# An antibody Fv against a Thermoprotei transcription elongation factor

Target, a transcription elongation factor from Thermoprotei: MGRRKKRRKIQKRVVRIPSVFQCPNCGSVSLSVEFSKADEPGYKTARISCGRCGLRAEYPSPVPDLYQAVDVYNKFIDLFEEGRIQVTFEKPSTGEGAAEEAGESGEGS

Starting Fv, numbered sequentially along each chain: VH: QVQLVQSGAEVKKPGASVKVSCKASGYNSYISKLNWVRQAPGQGLEWMGWIRTIRDRTDYAQKVQGRVTMTADTSTSTAYMDLRSLRSDDTAVYYCARRIFDKTRLVIAVWGQGTTVTVSS VL: DIVMTQTPLSLSVTPGQPASISCKSSQSLLDSNGFNYLYWYLQKPGQPPQLLIYEASNRFSGVPDRFSGSGSGTDFTLKISRVEAEDVGIYYCMQTYESPYTFGQGTKVEIK

Structure prediction before any mutation:
């Protein structure tokens, strides 16, 4: 017992496409899109996250390899605006003491 | 817990304009999308439109298209509804309403207290 | 425009008895992801609407469990298992499937 198949600590190769977008929940320019390889050739999966308020969402379907972060962002905004996507919230990491903005609301002026 | 506080009651003559404000305060007061709904005396609820601050979009009900302008100032967390060329049938209570999360879903659950606008000659 | 039709338009209910309100839409409110874009609100006298049910059947946090919603597509029902004095007011269904958002005519619920 006790030996563990090391699941991982994710090796965090932060592949940040350098585009960061305005979060529709908190308004901060902290929203990013991360791509991962999909099972189907020619496609990839997309995850959306906000570094400020902790918003997390999975894009509903694989996208073509040619999709850029902005293409996913634009479609995500439409889904979010229409209330057609499920999101979760992840707590901010570390002890930096940053104020947590895990919001029950995200409407902006 | 976000709250919406609206401007006070207005009495107007036909042909005038009215501008109702809606200020968000409390936890996460950022306004990303806000609905406006009105209710004439003794009548049901009527959606007038929404404003979205990301990519500056609006959508207006056809009945008020051309007479309404909805705007928002994110720096003050305040939205505005400007209704022009007022007629007596614009007499109503005007509400702003916004979404909040319940679990994983955005739901329209937070309403301002309402602003009574009376249009009479 | 999606027309929302409520029945009945008025209910007089003995305290402690159940009540049921129907809302029918002129087209389906069900999207491809299985969500029904249907809300139920209660408007008490002199107050703004308050949310009871969203997505046809999900009770909003803090709403008593005597309120329940059901239905899908075009036919929806709000049930109050035991009507209390504080439940008096006008009940509205609303769709947000597409703009313009539209409400039912309202159902006035009274205690007799």
């Amino acid at each position: 017992m006790g030996r563990r198949k090391k699941r991982r600590k994710i090796q965090k190769r932060v592949v940040r496409i350098p585009s960061v977008f305005q979060c529709p929940n908190c308004g901060s320019v902290s929203l990013s899109v991360e791509f991962s390889k999909a099972d189907e050739p020619g496609y990839k999966t997309a995850r959306i996250s906000c570094g400020r308020c902790g918003l997390r969402a999975e894009y509903p379907s694989p996208v073509p390899d040619l999709y850029q972060a902005v293409d996913v962002y634009n479609k995500f905004i439409d889904l979010f605006e229409e209330g057609r996507i499920q999101v979760t919230f992840e707590k901010p990491s570390t002890g930096e003491g940053a104020a947590e903005e895990a919001g029950e609301s995200g409407e902006g002026s | 817990q976000v709250q919406l506080v609206q401007s006070g009651a207005e009495v107007k003559k036909p042909g005038a304009s009215v501008k109702v404000s809606c200020k968000a305060s409390g936890y996460n007061s950022y306004i990303s999308k806000l609905n406006w709904v009105r209710q004439a005396p003794g009548q049901g609820l009527e959606w007038m439109g929404w404003i979205r601050t990301i990519r500056d979009r609006t959508d207006y009900a056809q009945k008020v298209q051309g007479r309404v302008t909805m705007t928002a100032d994110t720096s003050t967390s305040t939205a505005y509804m400007d209704l022009r060329s007022l007629r007596s049938d614009d007499t109503a209570v005007y509400y702003c309403a916004r979404r909040i999360f319940d679990k994983t879903r955005l739901v329209i659950a937070v309403w301002g207290q309402g602003t009574t606008v009376t249009v009479s000659s | 425009d999606i027309v929302m039709t409520q029945t009945p338009l008025s209910l007089s209910v003995t305290p402690g008895q159940p009540a049921s309100i129907s809302c029918k839409s002129s087209q389906s409110l069900l999207d491809s992801n299985g969500f029904n874009y249907l809300y139920w609100y209660l408007q008490k006298p002199g107050q703004p609407p308050q949310l009871l049910i969203y997505e046809a059947s999900n009770r909003f946090s803090g709403v008593p469990d005597r309120f329940s919603g059901s239905g899908s597509g075009t036919d929806f029902t709000l049930k109050i298992s035991r009507v209390e004095a504080e439940d008096v007011g006008i009940y509205y269904c609303m769709q947000t499937y597409e703009s313009p958002y539209t409400f039912g005519q309202g159902t006035k619920v009274e205690i007799k």

All structures and binding outcomes described here were predicted by computation rather than measured.

## CDR-H1 and the light-chain contacts

The first variant, heavy-chain Y30F/T104G, performed about like the starting design in silico and was set aside. In CDR-H1, Phe30 lacked the hydroxyl for a hydrogen bond to target Gln22 but still lay against Cys26 and Gly27. In CDR-H3, Gly104 gave up threonine's side-chain contacts while keeping the backbone hydrogen bond to target Val87.

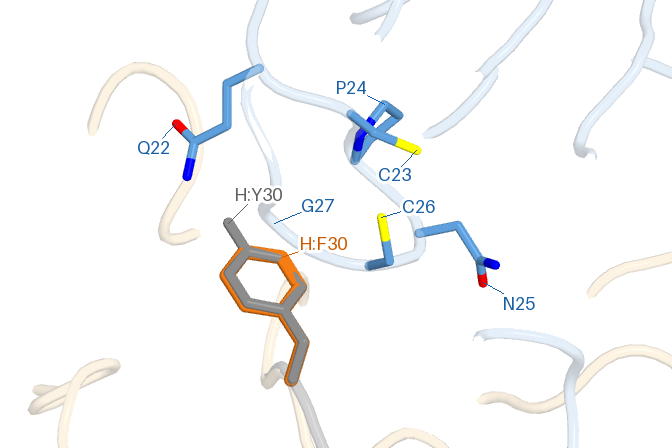
Heavy-chain Y30F, with the old binder overlaid on the new pose, shows the old side chain in gray, the new in orange and target Gln22 through Gly27 in blue. Each close-up shows one of several predicted models, with close polar atoms joined by dashes; the discussion ignores those that don't recur across predictions.

Heavy-chain Y27D left predicted affinity essentially unchanged and was not kept. Tyr27 in CDR-H1 had only grazed the target's C-terminal tail, and aspartate found no lasting partner, so there was probably little to lose.

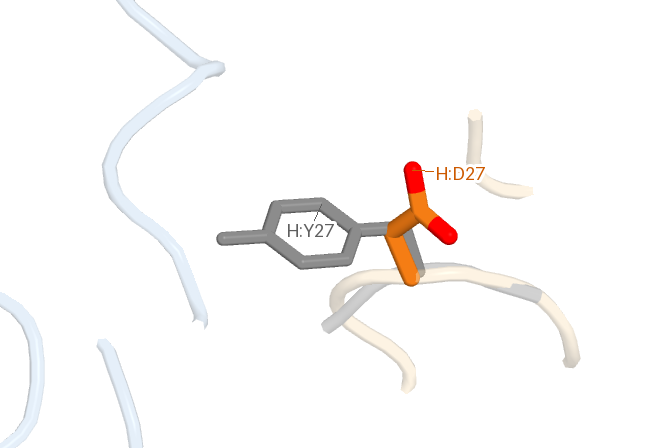
Heavy-chain Y27D is shown with the old binder overlaid on the new pose and no target residue near enough to draw.

Light-chain Y37D made no clear difference in silico, leaving the start as the running best. In CDR-L1, packing against target Arg84 became a salt bridge, and light-chain Asp31 also paired with that arginine. Exposed charge pairs must compete with water, which may explain the even trade.

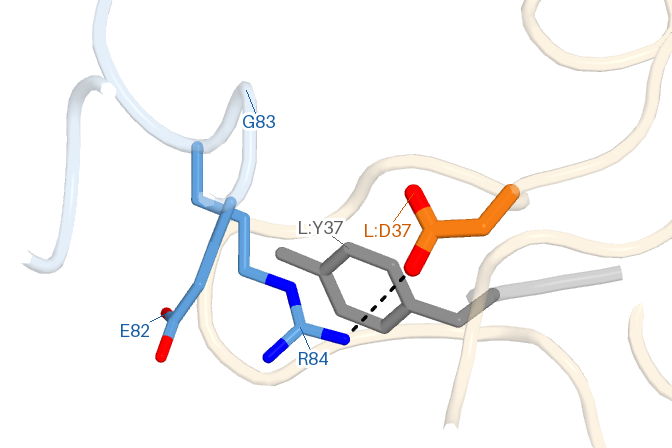
Light-chain Y37D appears beside target Glu82, Gly83 and Arg84.

## CDR-H3 and CDR-H2

Heavy-chain F101V outperformed the start in silico by a wide margin and became the running best. Phe101 in CDR-H3 had touched target Phe80, Val87 and Phe89; valine kept the latter two, while heavy-chain Leu106 gained contact with target Gly83. A compact hydrophobic residue may have let the loop settle better, although the contacts alone did not explain so large a gain.

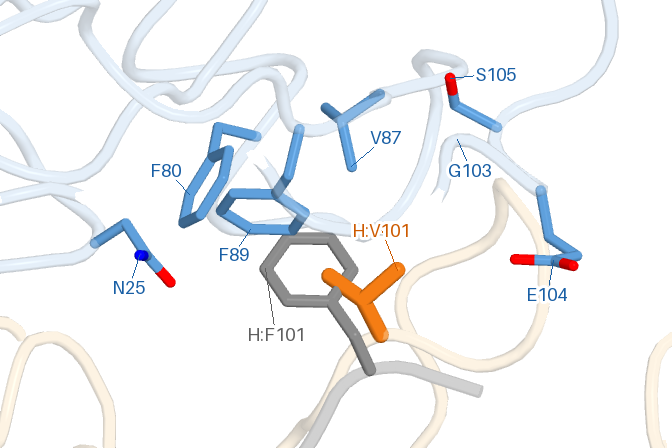
Heavy-chain F101V is shown with target Phe80, Val87 and Phe89.

Heavy-chain R55K/V101Y was predicted to destabilize the complex greatly relative to the running best and was dropped. Lys55 in CDR-H2 preserved a hydrogen bond to target Asn74. Tyr101 added contacts with target Thr88 and the Val87 backbone, but the pose moved, and neighboring CDR-H3 residues lost contacts with target Gln86 and Gly83. Renewed bulk at 101 was a plausible cause, though neither substitution was tested alone.

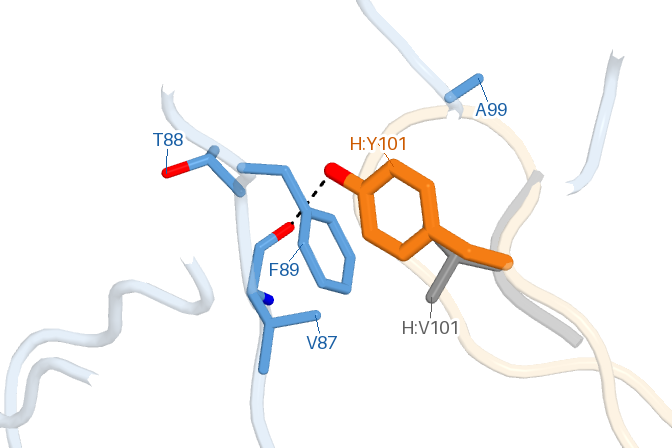
Heavy-chain V101Y appears near target Val87, Thr88 and Phe89, with the old binder overlaid on the new pose.

Predicted affinity was lower with heavy-chain I54F, so CDR-H2 kept its isoleucine. Ile54 had spanned target Gln22, Pro24 and the helix residue Ile77, whereas phenylalanine touched only the helix, at Tyr73 and Ile77. The ring may have displaced the binder, since the salt bridge from heavy-chain Arg52 to target Asp78 also disappeared.

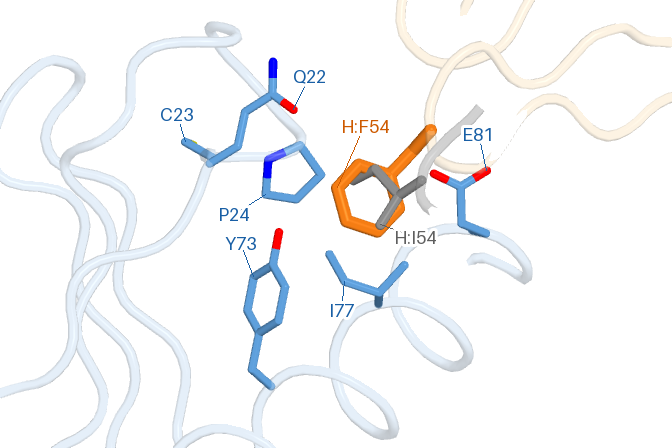
Heavy-chain I54F is drawn among target Gln22, Pro24, Tyr73 and Ile77.

## Around the target's Pro24 loop

The variant combining heavy-chain N28G with light-chain Y37W underperformed the running best in silico and was discarded. Gly28 in CDR-H1 lost asparagine's hydrogen bonds to target Asn25, while Trp37 extended its packing from target Arg84 to Gly83. Either added flexibility or the larger ring could have caused the accompanying change of pose.

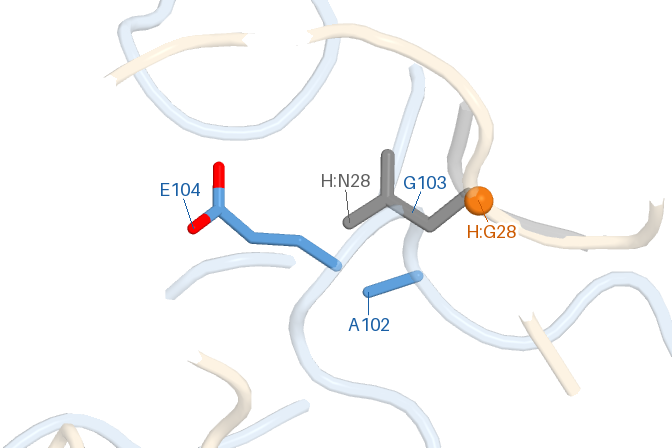
Heavy-chain N28G appears near target Ala102, Gly103 and Glu104, with the old binder overlaid on the new pose.

Heavy-chain N28Y/Y30R was predicted to destabilize the complex and was not carried forward. Tyr28 exchanged the bonds to target Asn25 for packing against Cys26, Cys53 and Glu101. Arg30 merely brushed target Cys26, where tyrosine had covered the loop and bonded to Gln22. Losing that aromatic cover may have mattered, but the two effects were not separated.

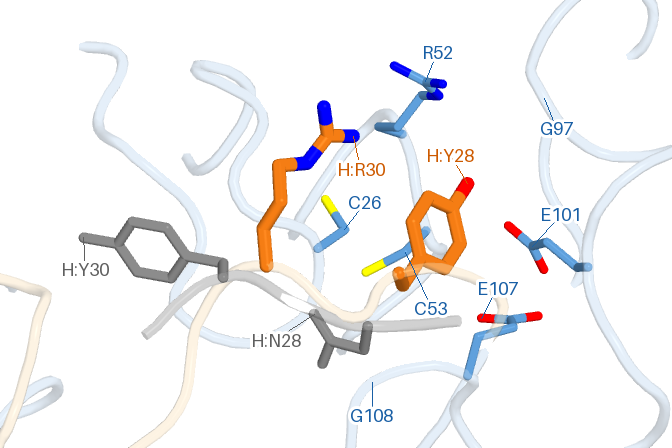
Heavy-chain N28Y/Y30R is shown with target Cys26, Cys53 and Glu101.

With heavy-chain S32T, predicted affinity stayed about level, and serine was retained. Threonine reproduced this CDR-H1 position's hydrogen bonds to target Glu81 and the Pro24 backbone, consistent with both side chains offering a hydroxyl.

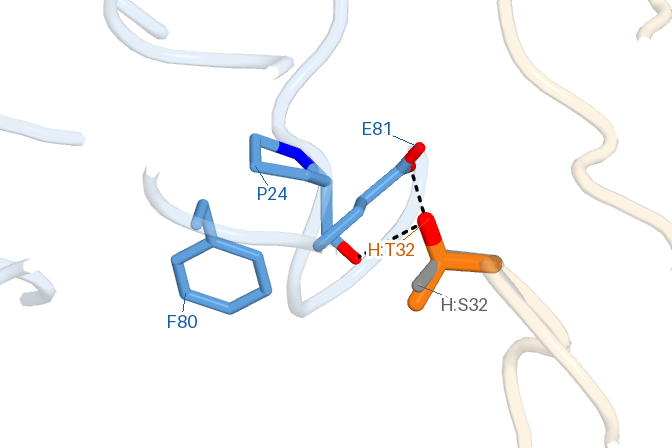
Heavy-chain S32T sits beside target Pro24, Phe80 and Glu81.

Heavy-chain Y30W/V101Y had far lower predicted affinity than the running best and was rejected. Trp30 still covered the target's Pro24 loop but lost the bond to Gln22. Tyr101 kept valine's packing partners, yet CDR-H3 again lost contacts with target Gln86 and Gly83. The shared setback of both Tyr101 variants suggested that this position disfavored a ring.

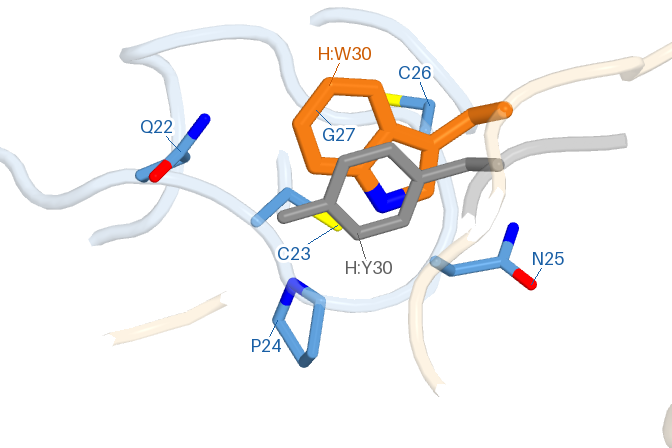
Heavy-chain Y30W appears along target Gln22 through Gly27, with the old binder overlaid on the new pose.

Heavy-chain N28S was roughly neutral in silico and was not adopted. Serine scarcely reached target Asn25, so asparagine's hydrogen bonds appeared dispensable. Their loss alone was therefore unlikely to explain the earlier Gly28 and Tyr28 variants.

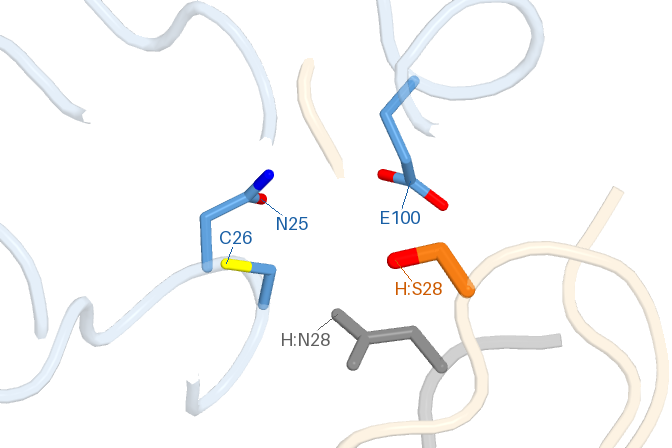
Heavy-chain N28S is drawn with target Asn25, Cys26 and Glu100.

## CDR-H3 and the end of the target helix

Heavy-chain L106I was predicted to stabilize the complex and joined F101V in the running best. Isoleucine kept leucine's contacts with target Phe80 and Gly83 and also reached Val87. Branching nearer the backbone apparently suited this hydrophobic patch, without any added volume.

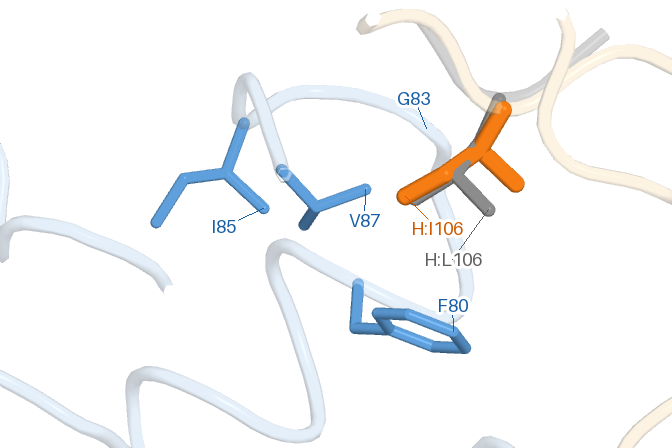
Heavy-chain L106I is shown among target Phe80, Gly83, Ile85 and Val87.

Heavy-chain S32N/R99Q gave higher predicted affinity than the running best, and both substitutions were kept. Asn32 preserved serine's hydrogen bonds and added packing against target Glu81. In CDR-H3, Gln99 bonded to the target's Phe80 backbone, whereas arginine had bonded to Pro24 and Asn25. Heavy-chain Arg52 gained salt bridges to target Glu81 and Glu82, although heavy-chain Ile54 lost some packing. The pair may have improved the polar fit around the helix end, but neither could be credited separately.

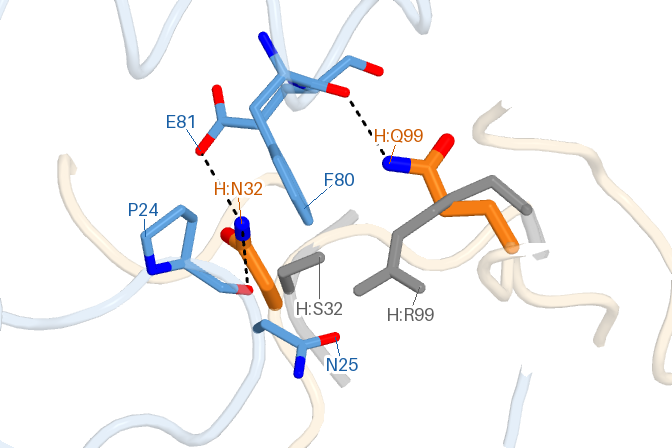
Heavy-chain S32N/R99Q appears with target Pro24, Asn25, Phe80 and Glu81.

Heavy-chain I100F underperformed the running best in silico and was left out. Ile100 in CDR-H3 had no persistent target contact, and phenylalanine only skimmed target Ser105. Heavy-chain Arg57 lost its salt bridge to target Asp78, hinting at an indirect cost that the local contacts did not explain.

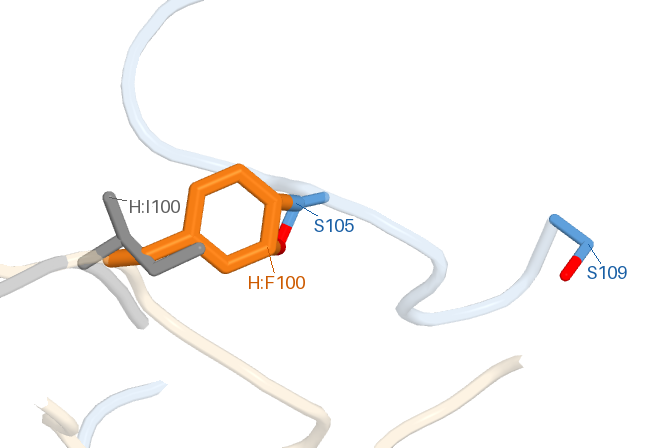
Heavy-chain I100F is drawn near target Ser105 and Ser109.

## The whole interface

The best design overall carried heavy-chain S32N/R99Q/F101V/L106I and far outperformed the start in silico, with a confidently predicted interface.

Final Fv: VH: QVQLVQSGAEVKKPGASVKVSCKASGYNSYINKLNWVRQAPGQGLEWMGWIRTIRDRTDYAQKVQGRVTMTADTSTSTAYMDLRSLRSDDTAVYYCARQIVDKTRIVIAVWGQGTTVTVSS VL: DIVMTQTPLSLSVTPGQPASISCKSSQSLLDSNGFNYLYWYLQKPGQPPQLLIYEASNRFSGVPDRFSGSGSGTDFTLKISRVEAEDVGIYYCMQTYESPYTFGQGTKVEIK

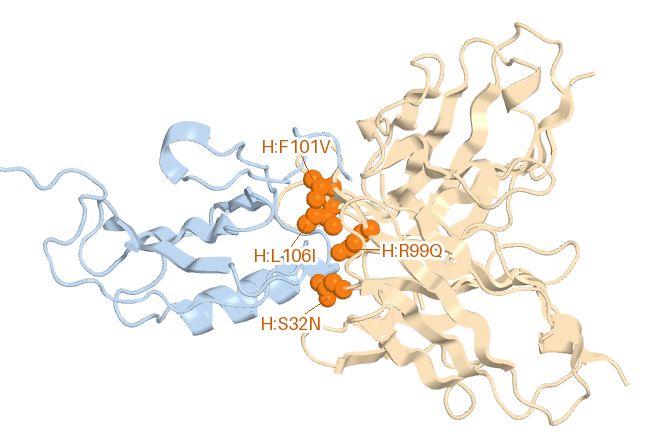
The final complex shows the target in pale blue, the binder in pale orange and the side chains that differ from the start as orange spheres.

The predictions favored compact, branched hydrophobic residues against the target's Phe80, Val87 and Phe89 patch: valine at heavy-chain 101 above all, and isoleucine at 106. Near the helix end, they favored neutral amides at heavy-chain 32 and 99, taken together. Heavy-chain Arg52, Arg55 and Arg57 complemented the acidic target residues Asp78, Glu81 and Glu82. Heavy-chain Tyr30 covered the target's Pro24 loop, the heavy-chain Thr104 backbone paired with target Val87, and the light chain held target Arg84.

The predictions argued against aromatic rings at heavy-chain 54, 100 and 101 and, less certainly, against removing the ring at 30. Extra salt bridges to target Arg84 brought no computed benefit, and side-chain fit appeared to matter more than simply adding contacts.